Target, a bacterial DUF6916 domain-containing protein: MVAKLHKQDFEPHLNEQFIVHSNEIGPVEMDLVKVSGQTTGKLESFSLLFCTAEGKAFRHNTCQVTHPAMGDFPLFLGPVDTGKTDGIYYEAVFNYIINNNKEG

Starting nanobody: QVQLQESGGGLVQPGGSLRLSCTASESIISKYNMGWYRQISGKERELVARIGRLGGGTDYSDSVKGRFTITRDNTKNTVYLQMNSLKRGDTAVYYCNAKRYTLDGLSDIWGQGTQVTVSS

Computed backbone of the complex, before any changes:
Amino acid sequence: MVAKLHKQDFEPHLNEQFIVHSNEIGPVEMDLVKVSGQTTGKLESFSLLFCTAEGKAFRHNTCQVTHPAMGDFPLFLGPVDTGKTDGIYYEAVFNYIINNNKEG
Amino acid sequence: QVQLQESGGGLVQPGGSLRLSCTASESIISKYNMGWYRQISGKERELVARIGRLGGGTDYSDSVKGRFTITRDNTKNTVYLQMNSLKRGDTAVYYCNAKRYTLDGLSDIWGQGTQVTVSS
Repeated sequence: MVAKLHKQDFEPHLNEQFIVHSNEIGPVEMDLVKVSGQTTGKLESFSLLFCTAEGKAFRHNTCQVTHPAMGDFPLFLGPVDTGKTDGIYYEAVFNYIINNNKEG
Repeated sequence: QVQLQESGGGLVQPGGSLRLSCTASESIISKYNMGWYRQISGKERELVARIGRLGGGTDYSDSVKGRFTITRDNTKNTVYLQMNSLKRGDTAVYYCNAKRYTLDGLSDIWGQGTQVTVSS
């Protein structure tokens, strides 16, 4: 039974390392550098921004991710252009519909 | 083996300021998440402030936001905690922490702590 991932699950782990297992380039150490989000009406959305010093990039893909406190979980990650040159940046985006008449 | 040494603790009146320093025994703090934790007598350690290593920013507990500032100086291999507007509830032992998760596992390094006492 796999619980949904929410913004508050990641907030305690800001700046911590996650191991992202890319099928393209193998395991990559990434830092969680930003957790952003908002609830607008019936939509909960948040995003995670990761940064890596790894010189090779991988394309948008779902990767298994490991973290010592959060265990193993999948994330859909894609590279994003931040204008910064201190690493390669990846984003995961989450959007949930809040169902006020049903709690799933 | 990496060791962390805190300094700058002491006795201060409410409303006063202190600056804590944490220096690593090797030039390695640029590779670690650095943080300050505190232990109030009889309680578990709690996060005060942390600063990321790669593109990350700072994060503060609600109880210290706006009063404390964490900074890092990689050239001096040192992390600082500037503590302003101190309150009696800030009395604690303050610990420096260096943390990094790699393929080889979690590295979690602690200093011995420095006492901060806020008292009139």

The site is a patch of target strands and neighboring loops, with polar N15 and Q17, acidic E29 and D31, and nonpolar I19, P27, C51 and P68. The nanobody meets it with all three CDR loops. Residues are numbered sequentially along each chain, not by an antibody scheme, and every mutation is in the nanobody. All structures and effects on binding here come from computation rather than experiment. Each mutant is compared with the parent sequence, the best design up to that point.

G52 in CDR2 only grazes target N15. What does G52->Y do?

Result: The modelled interface improves, and Y52 enters the parent sequence. The tyrosine rests against N15, probably supplying surface that glycine lacks. Nanobody R53 also gains contact with target E29, although a few contacts elsewhere disappear, including nanobody N33's hydrogen bond to target Q17.

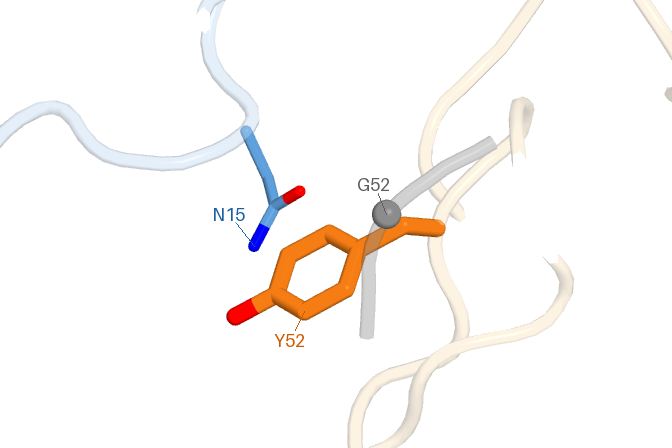
G52->Y beside target N15, with the old residue gray, the new one orange and the target's residues blue. Each close-up shows one of several predicted models, with close polar atoms joined by dashes; the discussion ignores those that don't recur across predictions.

Y101 in CDR3 lies against target Q17, I19, H67 and P68, hydrogen-bonding to T66 and, through backbone, to Q17. How does Y101->L fare?

Result: The mutant scores below the parent sequence. Leucine keeps the backbone bond and reaches target F18, but gives up T66 and H67, which may explain the cost in this background.

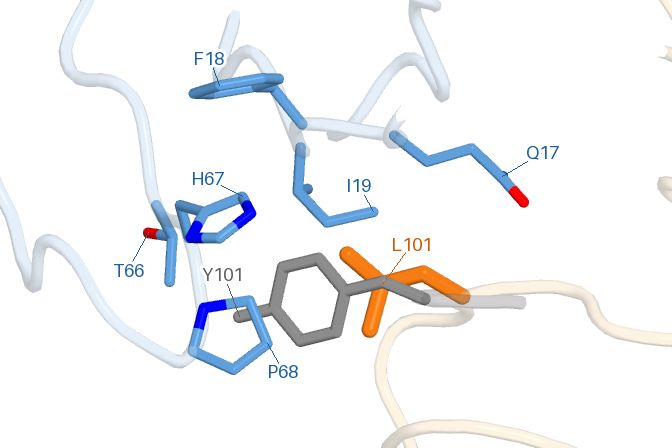
Y101->L among target Q17, F18, I19, T66, H67 and P68.

In CDR2, Y52 contacts target N15, while L54 contacts target D31 and C51. What follows from Y52->S with L54->M?

Result: The prediction is essentially level, and neither mutation is kept. Serine still meets N15, and methionine extends to target T52 and A53. Both may be tolerated, or their effects may cancel.

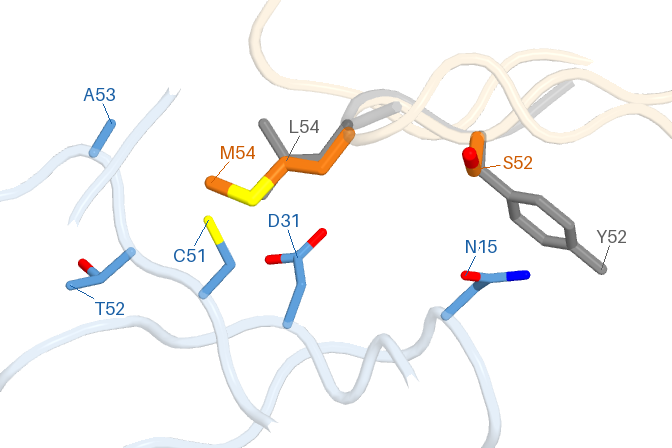
Y52->S and L54->M near target N15, D31, C51, T52 and A53.

In CDR3, R100 forms a salt bridge with target E29, and T102 brushes target I19 and E29. What happens with R100->Q and T102->Y?

Result: This mutant comes out far behind in the prediction, with no reliable placement on the target. Losing the charge pair, adding a bulky ring, or both could be responsible.

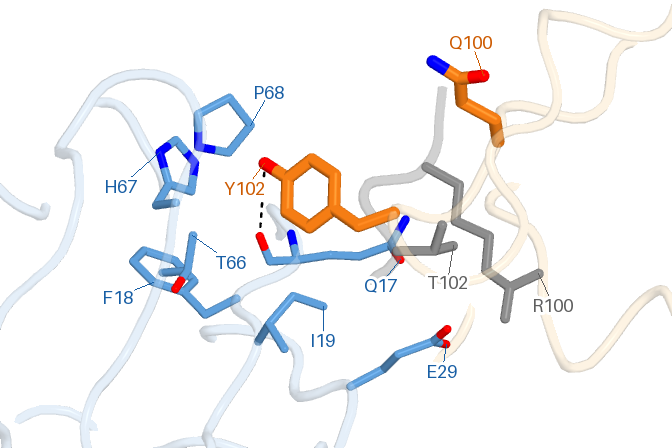
R100->Q and T102->Y with target residues including I19 and E29.

L103 in CDR3 sits against target P27. Does L103->T matter?

Result: The modelled interface holds about steady, and leucine stays. Threonine touches both P27 and target I19, suggesting that a large hydrophobic side chain is unnecessary here.

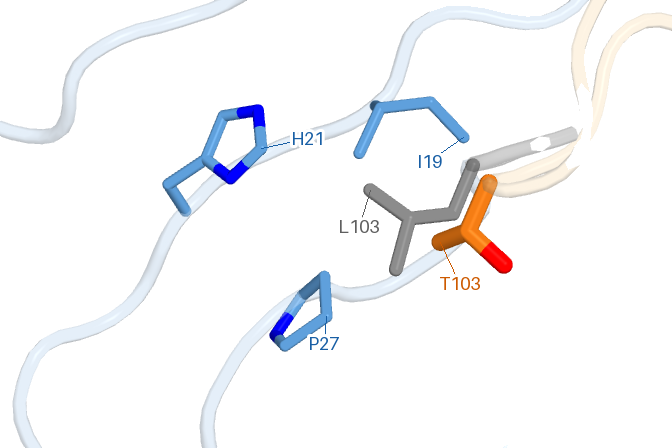
L103->T near target I19, H21 and P27.

N33 in CDR1 hydrogen-bonds to the backbone of target N15. What is the effect of N33->Q?

Result: The mutation is computed to be unfavorable. Glutamine finds no lasting target contact, and nanobody R53 loses its packing against target E29. The extra methylene probably makes the side chain too long for this spot.

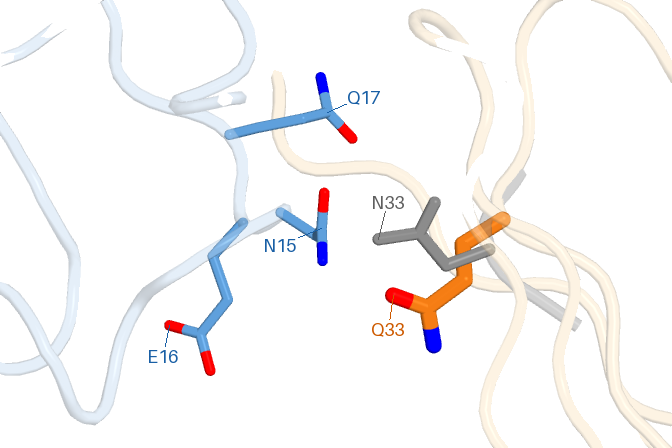
N33->Q beside target N15, E16 and Q17.

Y101 lies along target Q17, I19, H67 and P68 and hydrogen-bonds to T66. How does Y101->F compare?

Result: It comes out behind in the prediction. Phenylalanine preserves the packing and the backbone bond to Q17, but touches T66 without bonding to it. Since only the hydroxyl is removed, that bond appears useful in this parent sequence.

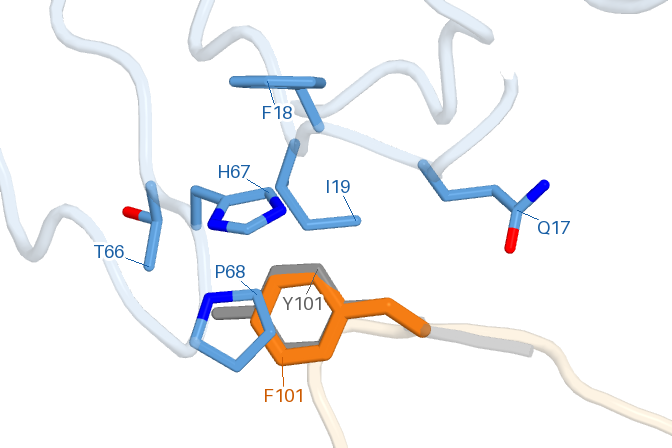
Y101->F among target Q17, I19, T66, H67 and P68.

K99 in CDR3 makes glancing contact with target Q17, and R100 pairs with target E29. What do K99->I and R100->F do together?

Result: The modelled interface deteriorates sharply, leaving the arrangement of the complex uncertain. Removing two positive charges near an acidic patch is a plausible cause, though neither mutation is isolated.

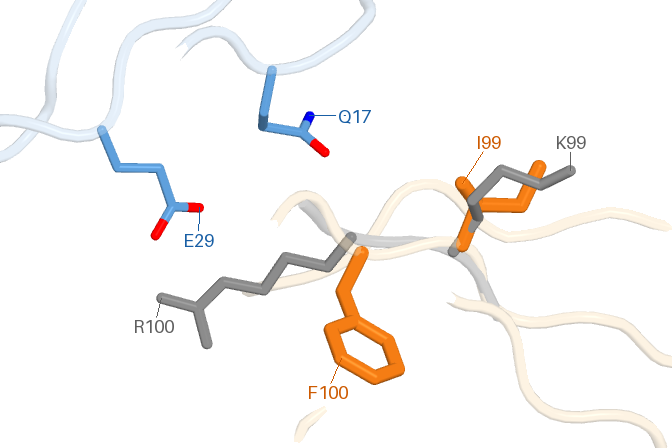
K99->I and R100->F laid onto the earlier design's pose, near target Q17 and E29.

R53 in CDR2 leans on target Q17 and forms salt bridges with E29 and D31, while nanobody T102 skims target I19 and E29. What about R53->I with T102->A?

Result: The pair scores far below the parent sequence and cannot be positioned with confidence. Isoleucine cannot pair with either carboxylate, a likely cost, but the alanine may contribute too.

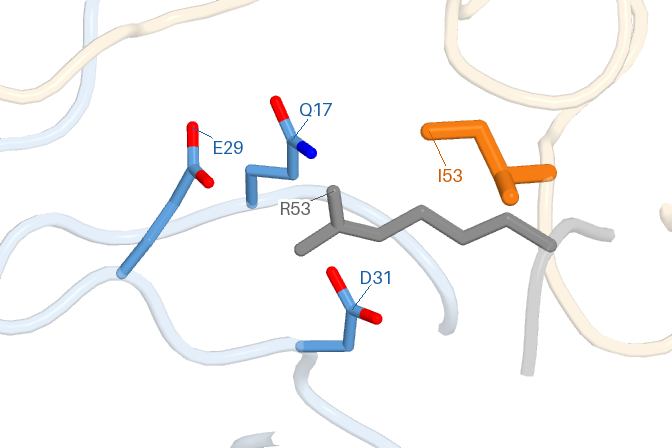
R53->I facing target Q17, E29 and D31.

T102 has only light contact with target I19 and E29. What does T102->Y do alone?

Result: It is computed to be strongly unfavorable. Tyrosine merely grazes target E29 and P68, so the contacts do not explain the drop. This mutation could by itself account for the earlier outcome with R100->Q.

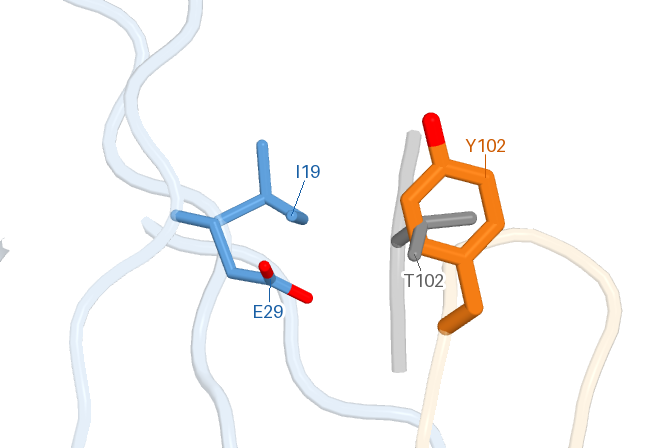
T102->Y near target I19 and E29.

Y101 spans the target surface from Q17 and I19 to T66, H67 and P68. Where does Y101->N land?

Result: It falls far behind in the prediction, and no dependable binding mode emerges. Asparagine is probably too small and polar to cover the nonpolar surface around I19 and P68.

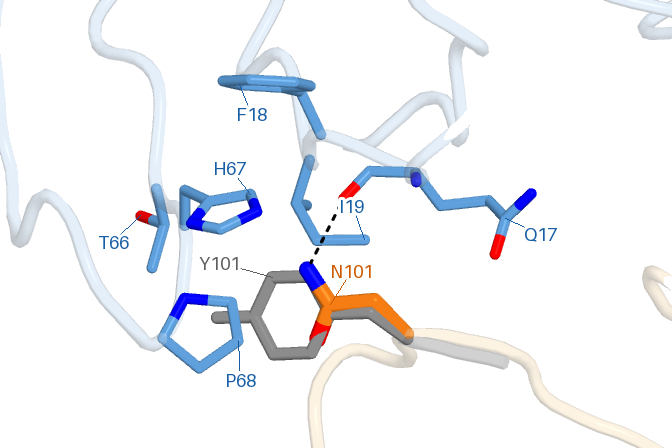
Y101->N among target Q17, I19, T66, H67 and P68.

G55 in CDR2 has no consistent target contact, and L103 in CDR3 rests on target P27. What comes of G55->H with L103->A?

Result: The mutant comes out ahead in the prediction, and both mutations are carried forward. Histidine hydrogen-bonds to target D86, while alanine still reaches P27. The new polar contact is a plausible source of the gain, but the two effects are not separated.

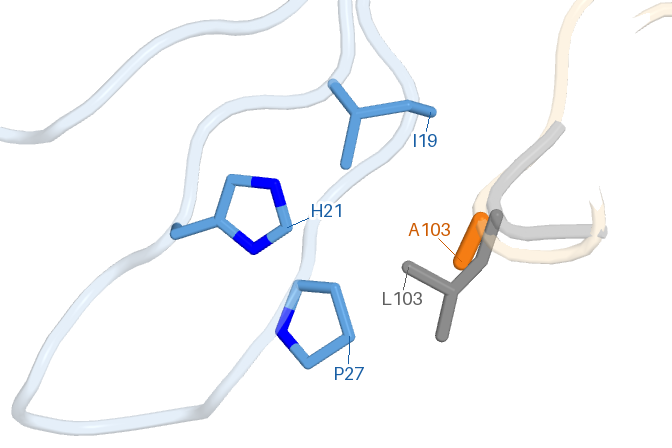
L103->A near target I19, H21 and P27.

N33 still hydrogen-bonds to the backbone of target N15. How does the interface respond to N33->Y?

Result: The mutant scores far below the parent sequence, with no trustworthy model of the complex. Taken with the glutamine mutant, this suggests little room for anything larger than asparagine.

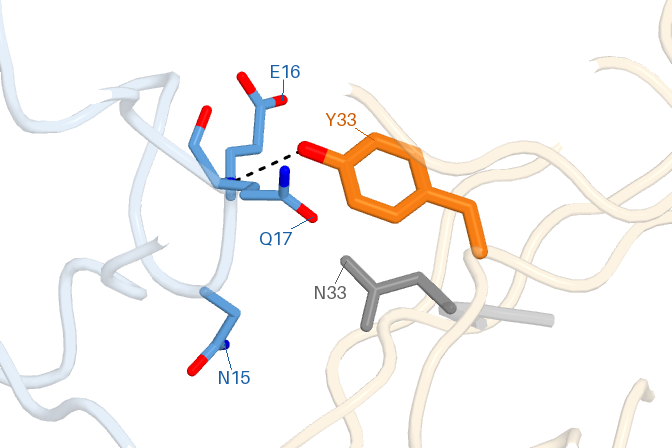
N33->Y beside target N15, E16 and Q17.

Y52 lies against target N15, and L54 against target D31 and C51. What happens with Y52->R and L54->W?

Result: The modelled interface deteriorates greatly, and the nanobody's position becomes unclear. Tryptophan may be too bulky where leucine and methionine fit, or arginine may be poorly accommodated beside N15.

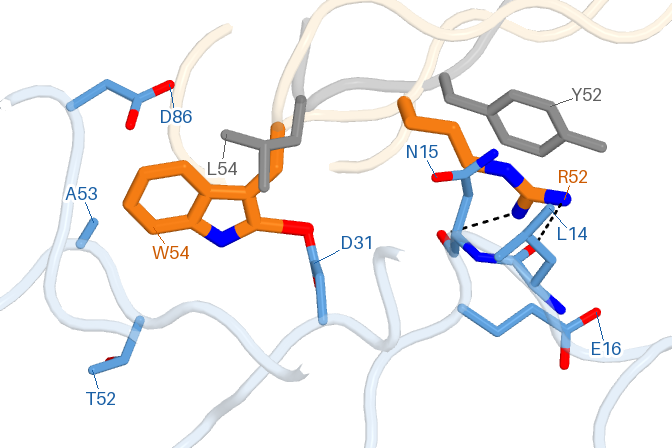
Y52->R and L54->W with target residues including N15, D31, T52 and A53.

G57 in CDR2 now makes no stable target contact, while Y101 retains its contacts with target Q17, I19, T66, H67 and P68. How do G57->P and Y101->L fare together?

Result: The combination is computed to be favorable and becomes the parent sequence. Proline settles against target N15. Leucine keeps the backbone bond to Q17 and contacts target Q17, F18, I19 and P68. The bond to T66 is gone, as is nanobody N33's bond to N15. Because Y101->L alone scores below an earlier parent sequence, proline may drive the gain through packing or loop stiffening, though the background has also changed.

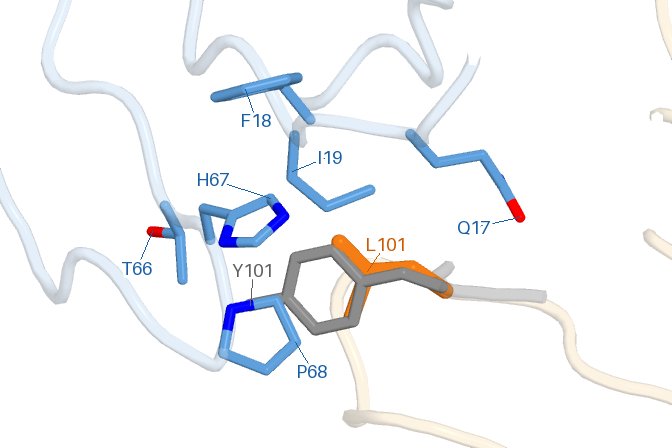
Y101->L among target Q17, F18, I19, T66, H67 and P68.

H55 hydrogen-bonds to target D86, and L101 covers target Q17, F18, I19 and P68. What is the effect of H55->Y with L101->Y?

Result: The mutant ends up far behind in the prediction, without a well-defined complex. Tyrosine at 101 suits earlier parent sequences, so suspicion falls on replacing the histidine that meets D86. A poor match between nanobody Y101 and P57 is also possible.

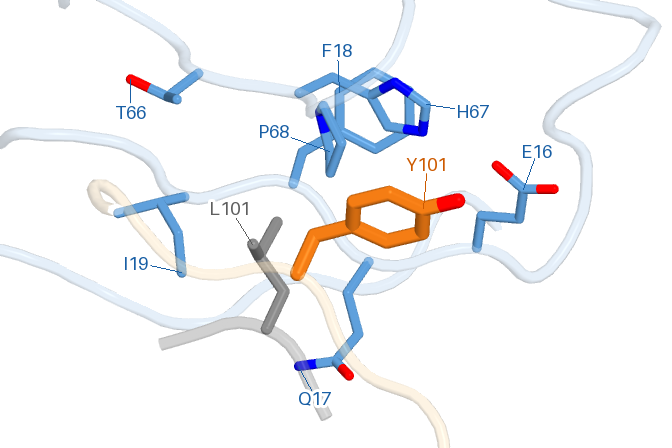
L101->Y laid onto the earlier design's pose, near target Q17, F18, I19, T66 and P68.

R53 forms salt bridges with target E29 and D31, and R100 forms another with E29. What do R53->E and R100->A do?

Result: They are computed to be highly unfavorable, and no credible placement is found. The likely reason is electrostatic, since both arginines are removed and a negative charge is set beside the target's carboxylates.

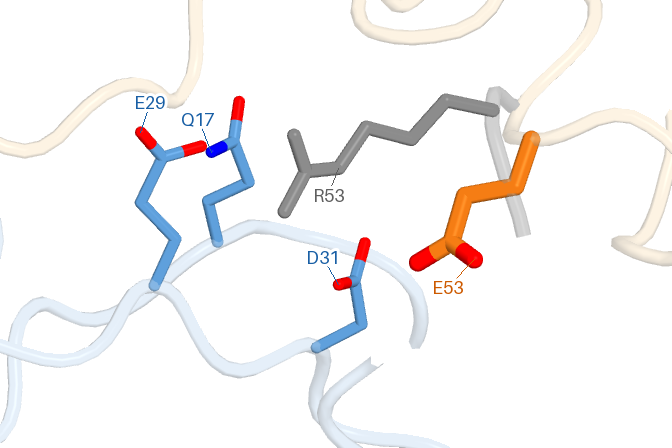
R53->E laid onto the earlier design's pose, facing target Q17, E29 and D31.

The best design carries G52->Y, G55->H, G57->P, Y101->L and L103->A. It comes out far ahead of the starting nanobody in the prediction, with a confidently modelled interface.

Final nanobody: QVQLQESGGGLVQPGGSLRLSCTASESIISKYNMGWYRQISGKERELVARIYRLHGPTDYSDSVKGRFTITRDNTKNTVYLQMNSLKRGDTAVYYCNAKRLTADGLSDIWGQGTQVTVSS

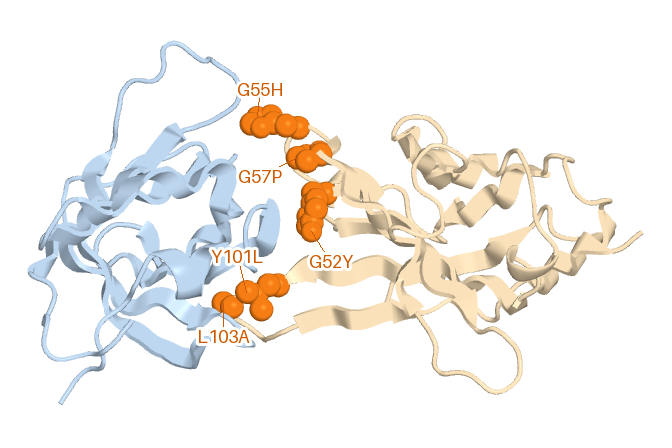
The final complex, with the target pale blue, the nanobody pale orange and side chains that differ from the start as orange spheres.

The predictions favor a binder that meets target E29 and D31 with positive charge, here from R53 and R100, although neither arginine is tested alone. At binder position 101 they favor a sizable, largely nonpolar side chain over target I19 and P68, together with a backbone bond to Q17. Tyrosine does best early on, and leucine serves alongside P57. In CDR2, the favored combination puts Y52 and P57 against target N15, a medium-sized hydrophobic residue at 54 against target D31 and C51, and histidine at 55 within bonding reach of target D86. A small side chain at 103 is enough to touch target P27.

The predictions argue against enlarging binder N33, or placing tyrosine at 102 or asparagine at 101. They also disfavor every tested pair that removes R53 or R100, as well as R52 with W54, and Y55 with Y101. A mutation that falls behind alone can still belong to a favorable combination, so each preference is best read in the context of its parent sequence.